Nanobody substitutions against a phage tail assembly chaperone-like domain-containing protein

The target is a phage tail assembly chaperone-like domain-containing protein, modelled as this sequence: MRPAPAVTLPLPDALHAIVEPFNQGEDERIWRAAELAAVTWLRDRHRDQLEIKVPTALSDNQYNELLVYMQSLRDWPQSPDFPQAEHRPVAPSWIAEQTQ

The starting nanobody, numbered sequentially rather than by an antibody scheme, is: EVQLVESGGGLVQAGGSLRLFCAASGFTSDRAVDAWLRQAPGKRREWVADILDDSYIDYADSVKDRFTISRDNAKNTVSLQMNSLKPEDTAIYFCARFQAGLGGGVPDPGGKIIYWGQGTQVTVSS

Every structure and outcome here reflects a computed view of the interface, not a laboratory measurement.

When Asp58Arg is applied to the starting design, contact with the target should weaken sharply. Asp58, in CDR2, forms a salt bridge with target Arg29, whereas the arginine variant cannot be placed reliably. Repulsion between like charges is a plausible cause. The starting design remains the incumbent.

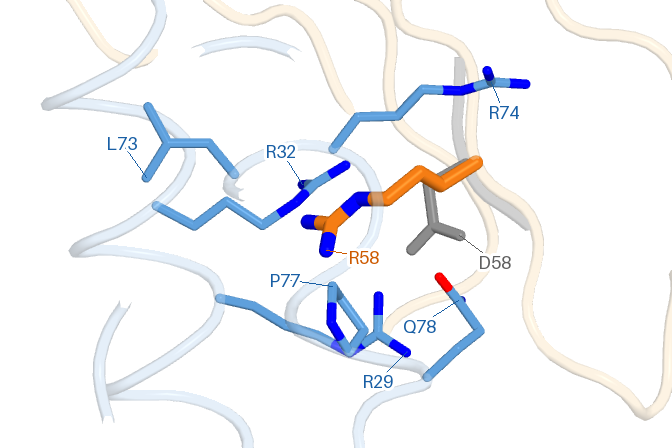
Asp58Arg is laid onto the earlier pose near target Arg29, Arg32 and Arg74, with the old side chain gray, the new one orange and target residues blue. These views use one predicted model apiece and draw its polar contacts as dashes; the text goes by what most predictions agree on, which may be fewer bonds.

If you make Lys112Trp in CDR3, predicted binding stays about level. The lysine only grazes target Ile30 and Trp31, while tryptophan packs against them and against Ala4 and Ala34. The pose moves, however, and binder Tyr56 leaves target Leu36, which may cancel the gain. The candidate is not kept.

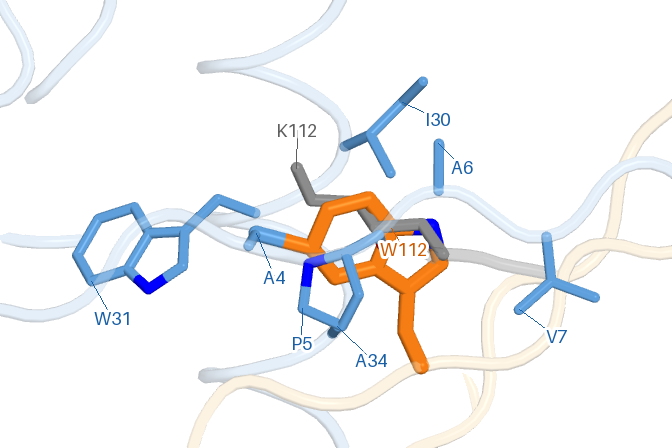
Lys112Trp is shown near target Ala4, Ile30, Trp31 and Ala34, with the old binder laid onto the new pose.

In the Tyr56Phe variant, predicted recognition of the target roughly equals the incumbent's. Either ring at this CDR2 position rests against target Leu36, Met70 and Arg74, despite a shift in pose, suggesting that the hydroxyl contributes little. Tyr56 stays.

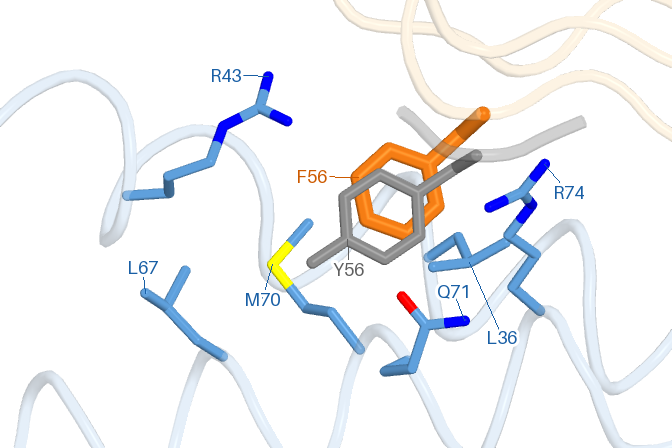
Tyr56Phe is shown with target Leu36, Met70 and Arg74.

With Leu52Gln + Ser55Trp in CDR2, binding should persist largely unchanged. Position 52 keeps target Leu36 and trades Thr40 for Arg74, while Trp55 finds no stable partner. In the altered pose, binder Lys112 gains a salt bridge to target Glu35, but binder Arg31 and Tyr56 lose some packing. Neither substitution is retained.

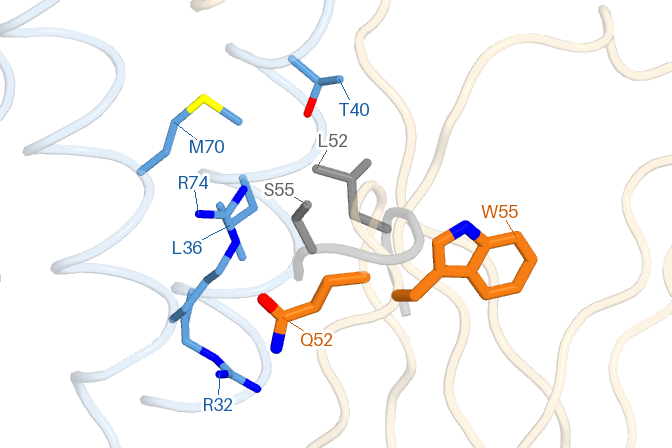
Leu52Gln + Ser55Trp is shown with target Leu36, Thr40 and Arg74.

Making Gly103Val in CDR3 raises predicted binding. Neither residue touches the target consistently, so the effect appears indirect, perhaps because valine restricts a flexible loop. The binder resettles with its Arg31 against target Thr40 and its Lys112 paired with target Glu35. This candidate becomes the incumbent.

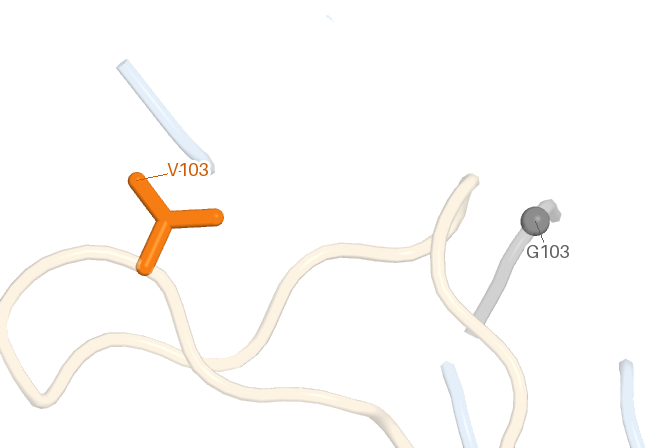
Gly103Val is shown with the old binder laid onto the new pose and no target residue near enough to draw.

In the Ser55Thr variant, modelled recognition is about the same as the incumbent's. Ser55 in CDR2 brushes target Arg74, and threonine makes a backbone hydrogen bond to it. As the pose shifts, binder Arg31 loses its packing against target Asp44, a possible offset. Serine stays.

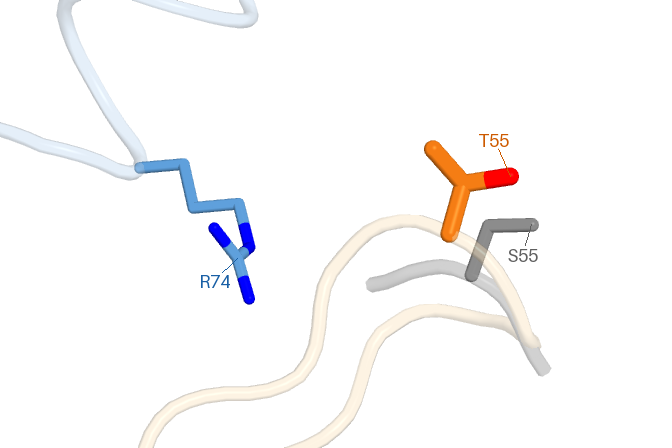
Ser55Thr is shown beside target Arg74.

When Val33Ile is applied in CDR1, binding should hold steady. Both branched side chains sit against target Ala33, Leu36 and Ala37, so this helical patch seems to tolerate an extra carbon. Packing around binder Trp47 and Leu52 rearranges without net benefit, and valine is retained.

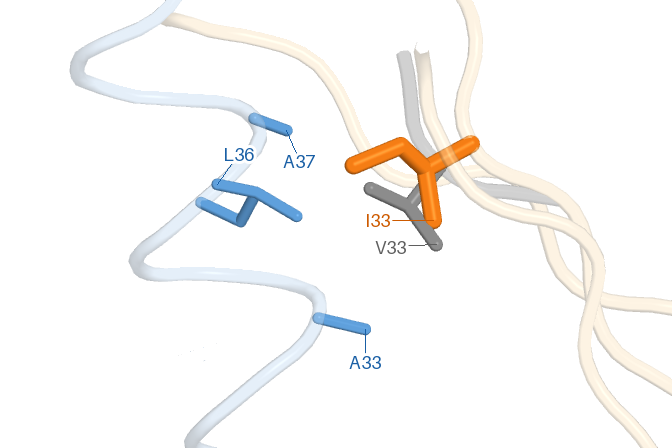
Val33Ile is shown with target Ala33, Leu36 and Ala37.

If you make Ile114Leu in CDR3, expected binding hardly moves. A glancing contact with target Ile30 becomes one with Pro10. The shifted pose adds contacts elsewhere, including a salt bridge from binder Asp58 to target Arg32, and it is unclear why these bring no advantage. The incumbent stands.

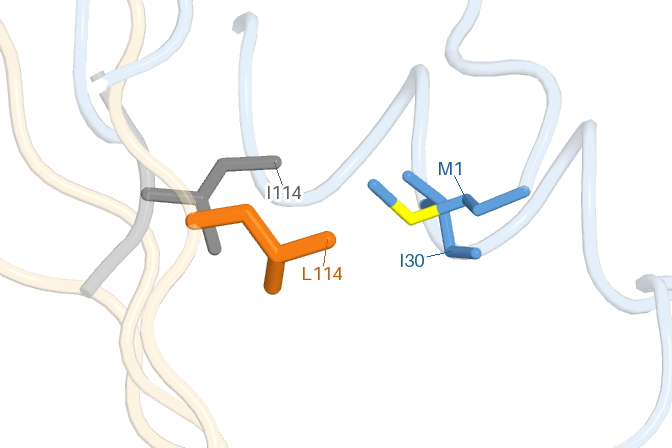
Ile114Leu is shown with target Met1 and Ile30.

In the Val33Tyr variant, predicted recognition is poorer than in the incumbent. Tyrosine keeps target Ala33 but loses Leu36 and Ala37, and binder Trp47 and Tyr56 also give up packing. The ring is probably too large for a site that accepts valine or isoleucine, and it is dropped.

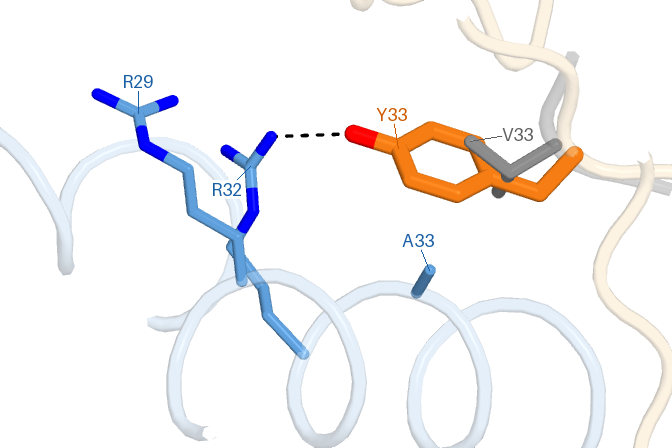
Val33Tyr is shown near target Arg29, Arg32 and Ala33, with the old binder laid onto the new pose.

With Leu52Tyr + Asp53Phe in CDR2, contact should weaken greatly. Position 52 moves from target Thr40 to Ala33 and Leu36. Phe53 lies against target Thr40 and Asp44, giving up the salt bridge to Arg43, which binder Asp54 takes over. Added bulk or lost charge could be responsible, and the pair, which is discarded, cannot separate them.

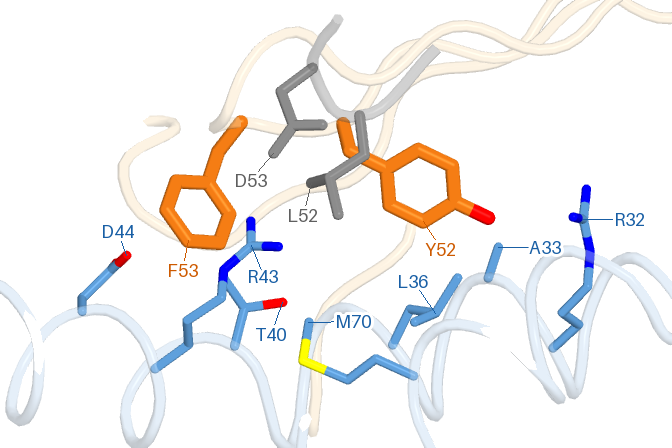
Leu52Tyr + Asp53Phe is shown with target Ala33, Leu36, Thr40, Arg43 and Asp44.

If you make Asp58Asn, predicted binding goes up substantially. The salt bridge to target Arg29 disappears, but asparagine packs against target Arg32 and hydrogen bonds to Gln78 and the backbone of Arg74. An amide can donate hydrogen bonds where a carboxylate cannot, which may explain the preference. Binder Pro107 and Pro109 also reach target Ala38. Asn58 joins Val103 in the incumbent.

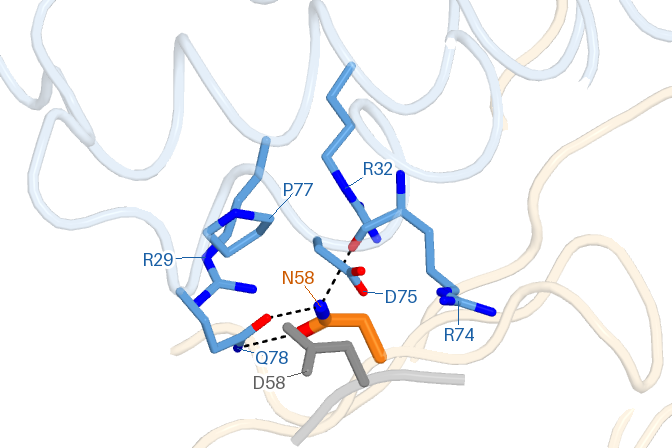
Asp58Asn is shown with target Arg29, Arg32, Arg74 and Gln78.

In the Ala32Leu + Ala100Leu variant, computed recognition is far poorer. Ala100 in CDR3 fits against target Ala38, whereas leucine only skims it, and position 32 in CDR1 remains marginal at target Ala37. The binder shifts and its Arg31 loses the salt bridge to target Asp44. One or both leucines may crowd the helix, and neither is kept.

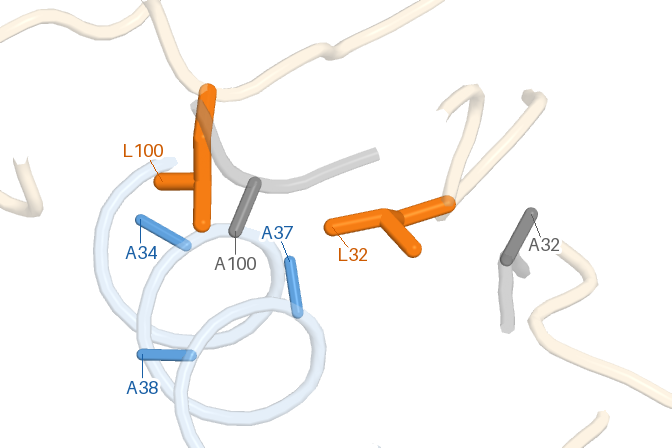
Ala32Leu + Ala100Leu is shown with target Ala34, Ala37 and Ala38.

When Ile113Trp + Tyr115Met is applied in CDR3, contact should weaken. The original residues lightly touch the target's N-terminal stretch. Trp113 now packs against target Ala4 and Met115 grazes Val7, but binder Pro107 and Pro109 lose their hold around target Ala38. That may be a poor exchange, and the incumbent stands.

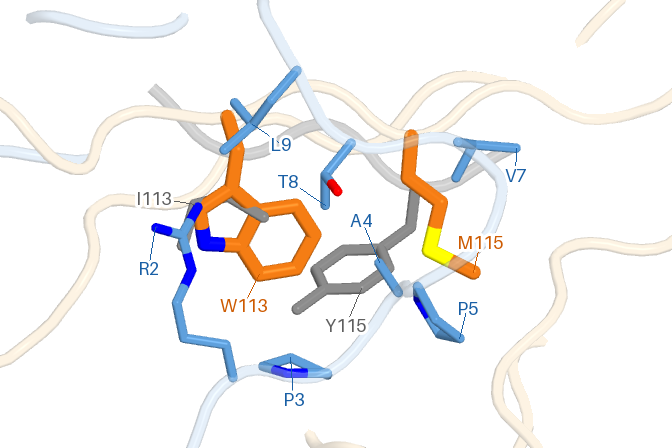
Ile113Trp + Tyr115Met is shown with target Ala4, Pro5 and Val7.

Making Asn58His sends predicted binding down steeply. Histidine rests against target Arg32 and Pro77 but lacks the hydrogen bonds to Gln78 and the Arg74 backbone. Its ring presumably cannot reproduce the amide's geometry, so Asn58 stays.

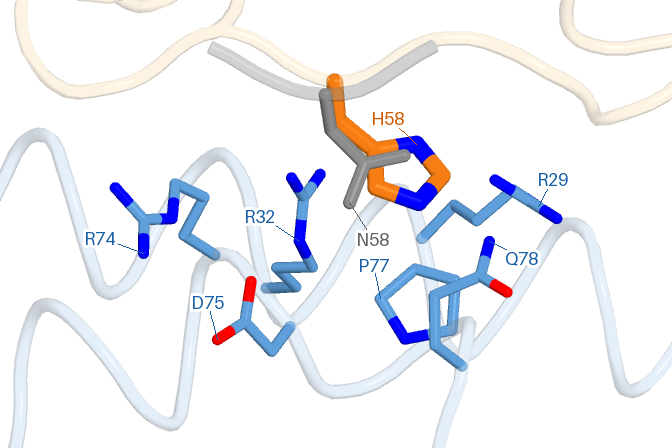
Asn58His is shown with target Arg32, Arg74, Pro77 and Gln78.

In the Asp34Tyr + Ile113Lys variant, predicted recognition improves on the incumbent's. Position 34 in CDR1 has no lasting target contact before or after, and position 113 in CDR3 loses its faint touch on target Pro5. Binder Pro109 also leaves target Glu35 and Ala38. The contacts do not explain the gain, and neither substitution can be credited alone. Both are carried forward.

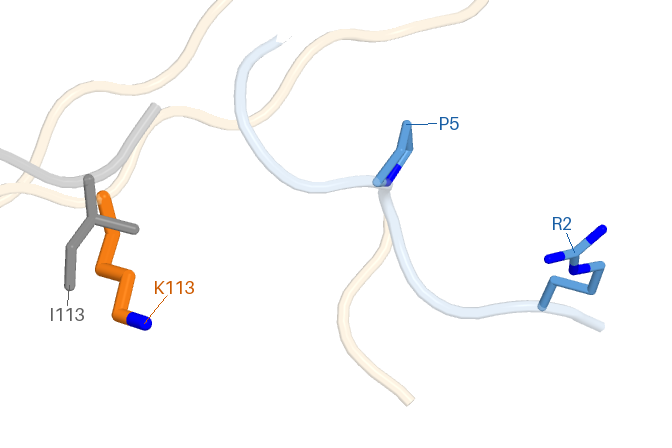
Ile113Lys is shown with target Arg2 and Pro5.

With Tyr59Arg + Phe98Trp, binding should weaken. Position 59 in CDR2 loses its backbone hydrogen bond to target Gln78, while Trp98 in CDR3 covers target Ile30 and Ala33 as phenylalanine does. The pose moves and binder Asn58 slips off target Pro77. Disturbance around CDR2 is a possible cause, though either substitution could drive it. Both are dropped.

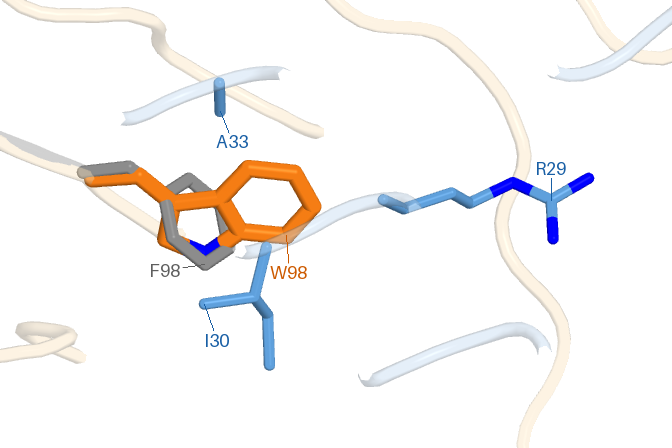
Phe98Trp is shown near target Arg29, Ile30 and Ala33, with the old binder laid onto the new pose.

If you make Asn58His in the present incumbent, predicted binding again goes down. Histidine lies against target Pro77 and Gln78 without asparagine's hydrogen bonds. Binder Tyr56 also loses target Leu36 and Gln71, and binder Tyr59 its bond to target Gln78. Asparagine is thus preferred in both backgrounds and stays.

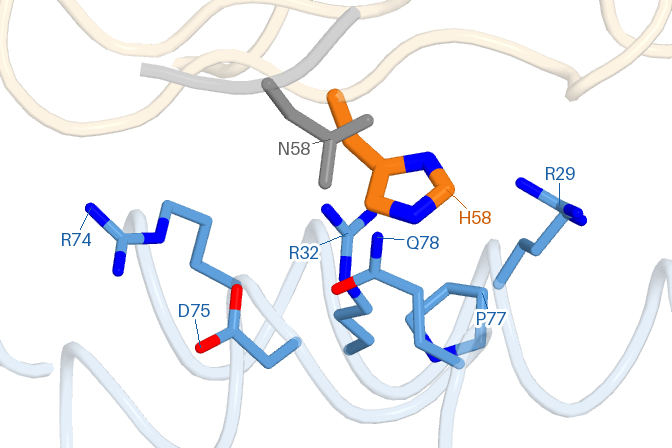
Asn58His is shown among target Arg74, Asp75, Pro77 and Gln78.

In the Arg31Ser variant, expected recognition is poorer than in the incumbent. Arg31 in CDR1 lies along target Thr40 and Trp41 and forms a salt bridge with Asp44, while serine makes only slight contact here. The loss of both reach and charge probably matters, and arginine is retained.

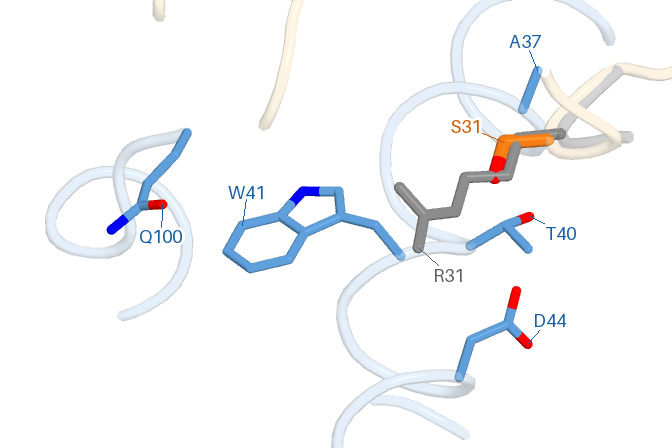
Arg31Ser is shown with target Ala37, Thr40, Trp41 and Asp44.

When Arg31Ser + Asn58Asp is applied, contact should weaken. In this shifted pose Ser31 does reach target Thr40 and Trp41, but offers Asp44 a hydrogen bond instead of a salt bridge. Asp58 pairs with target Arg29 and keeps Pro77 and Gln78, yet loses the Arg74 backbone. The replacement contacts apparently fall short, and the incumbent stands.

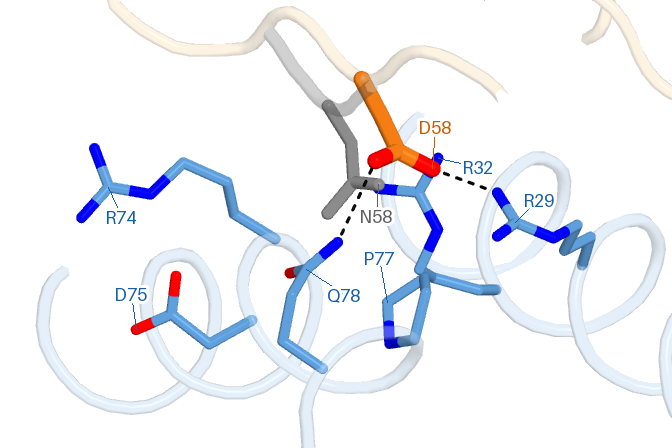
Asn58Asp is shown with target Arg29, Arg74, Pro77 and Gln78.

The best design overall carries Asp34Tyr + Asp58Asn + Gly103Val + Ile113Lys, has a confidently modelled interface and is predicted to bind far better than the start: EVQLVESGGGLVQAGGSLRLFCAASGFTSDRAVYAWLRQAPGKRREWVADILDDSYINYADSVKDRFTISRDNAKNTVSLQMNSLKPEDTAIYFCARFQAGLVGGVPDPGGKKIYWGQGTQVTVSS

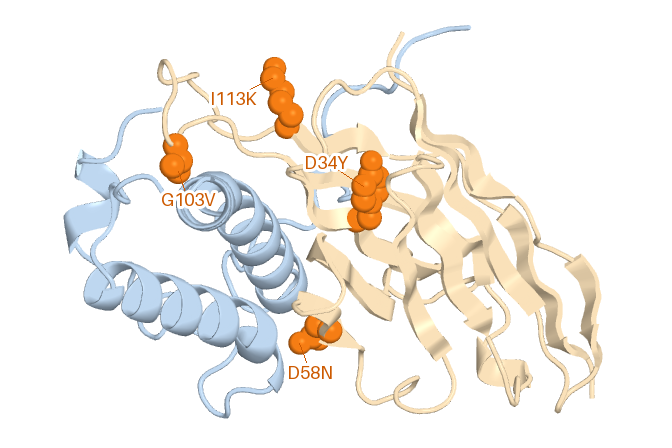
The final complex is shown with the target pale blue, the binder pale orange and side chains that differ from the start as orange spheres.

The predictions favor a binder that meets this target's helices with closely fitted hydrophobic side chains and complementary charges. Binder Val33, Leu52 and Tyr56 gather around target Leu36, and binder Trp47 and Phe98 cover target Ile30. Position 33 suits valine or isoleucine, and position 56 accepts tyrosine or phenylalanine. Binder Arg31, Arg45, Asp50 and Asp53 pair with target Asp44, Glu26, Arg32 and Arg43 respectively, although only Arg31 is tested alone. The clearest preference is for asparagine at binder position 58, hydrogen bonded to target Gln78 and the Arg74 backbone. Binder Val103 and the Tyr34 and Lys113 pair are favored without steady target contact.

In the binder, the predictions argue against arginine, histidine or aspartate at 58, serine at 31 and tyrosine at 33. They also disfavor the paired substitutions tried at 52 and 53, 32 and 100, 59 and 98, and 113 and 115. Added bulk at the interface brings no predicted advantage in these candidates, even where it creates new contacts.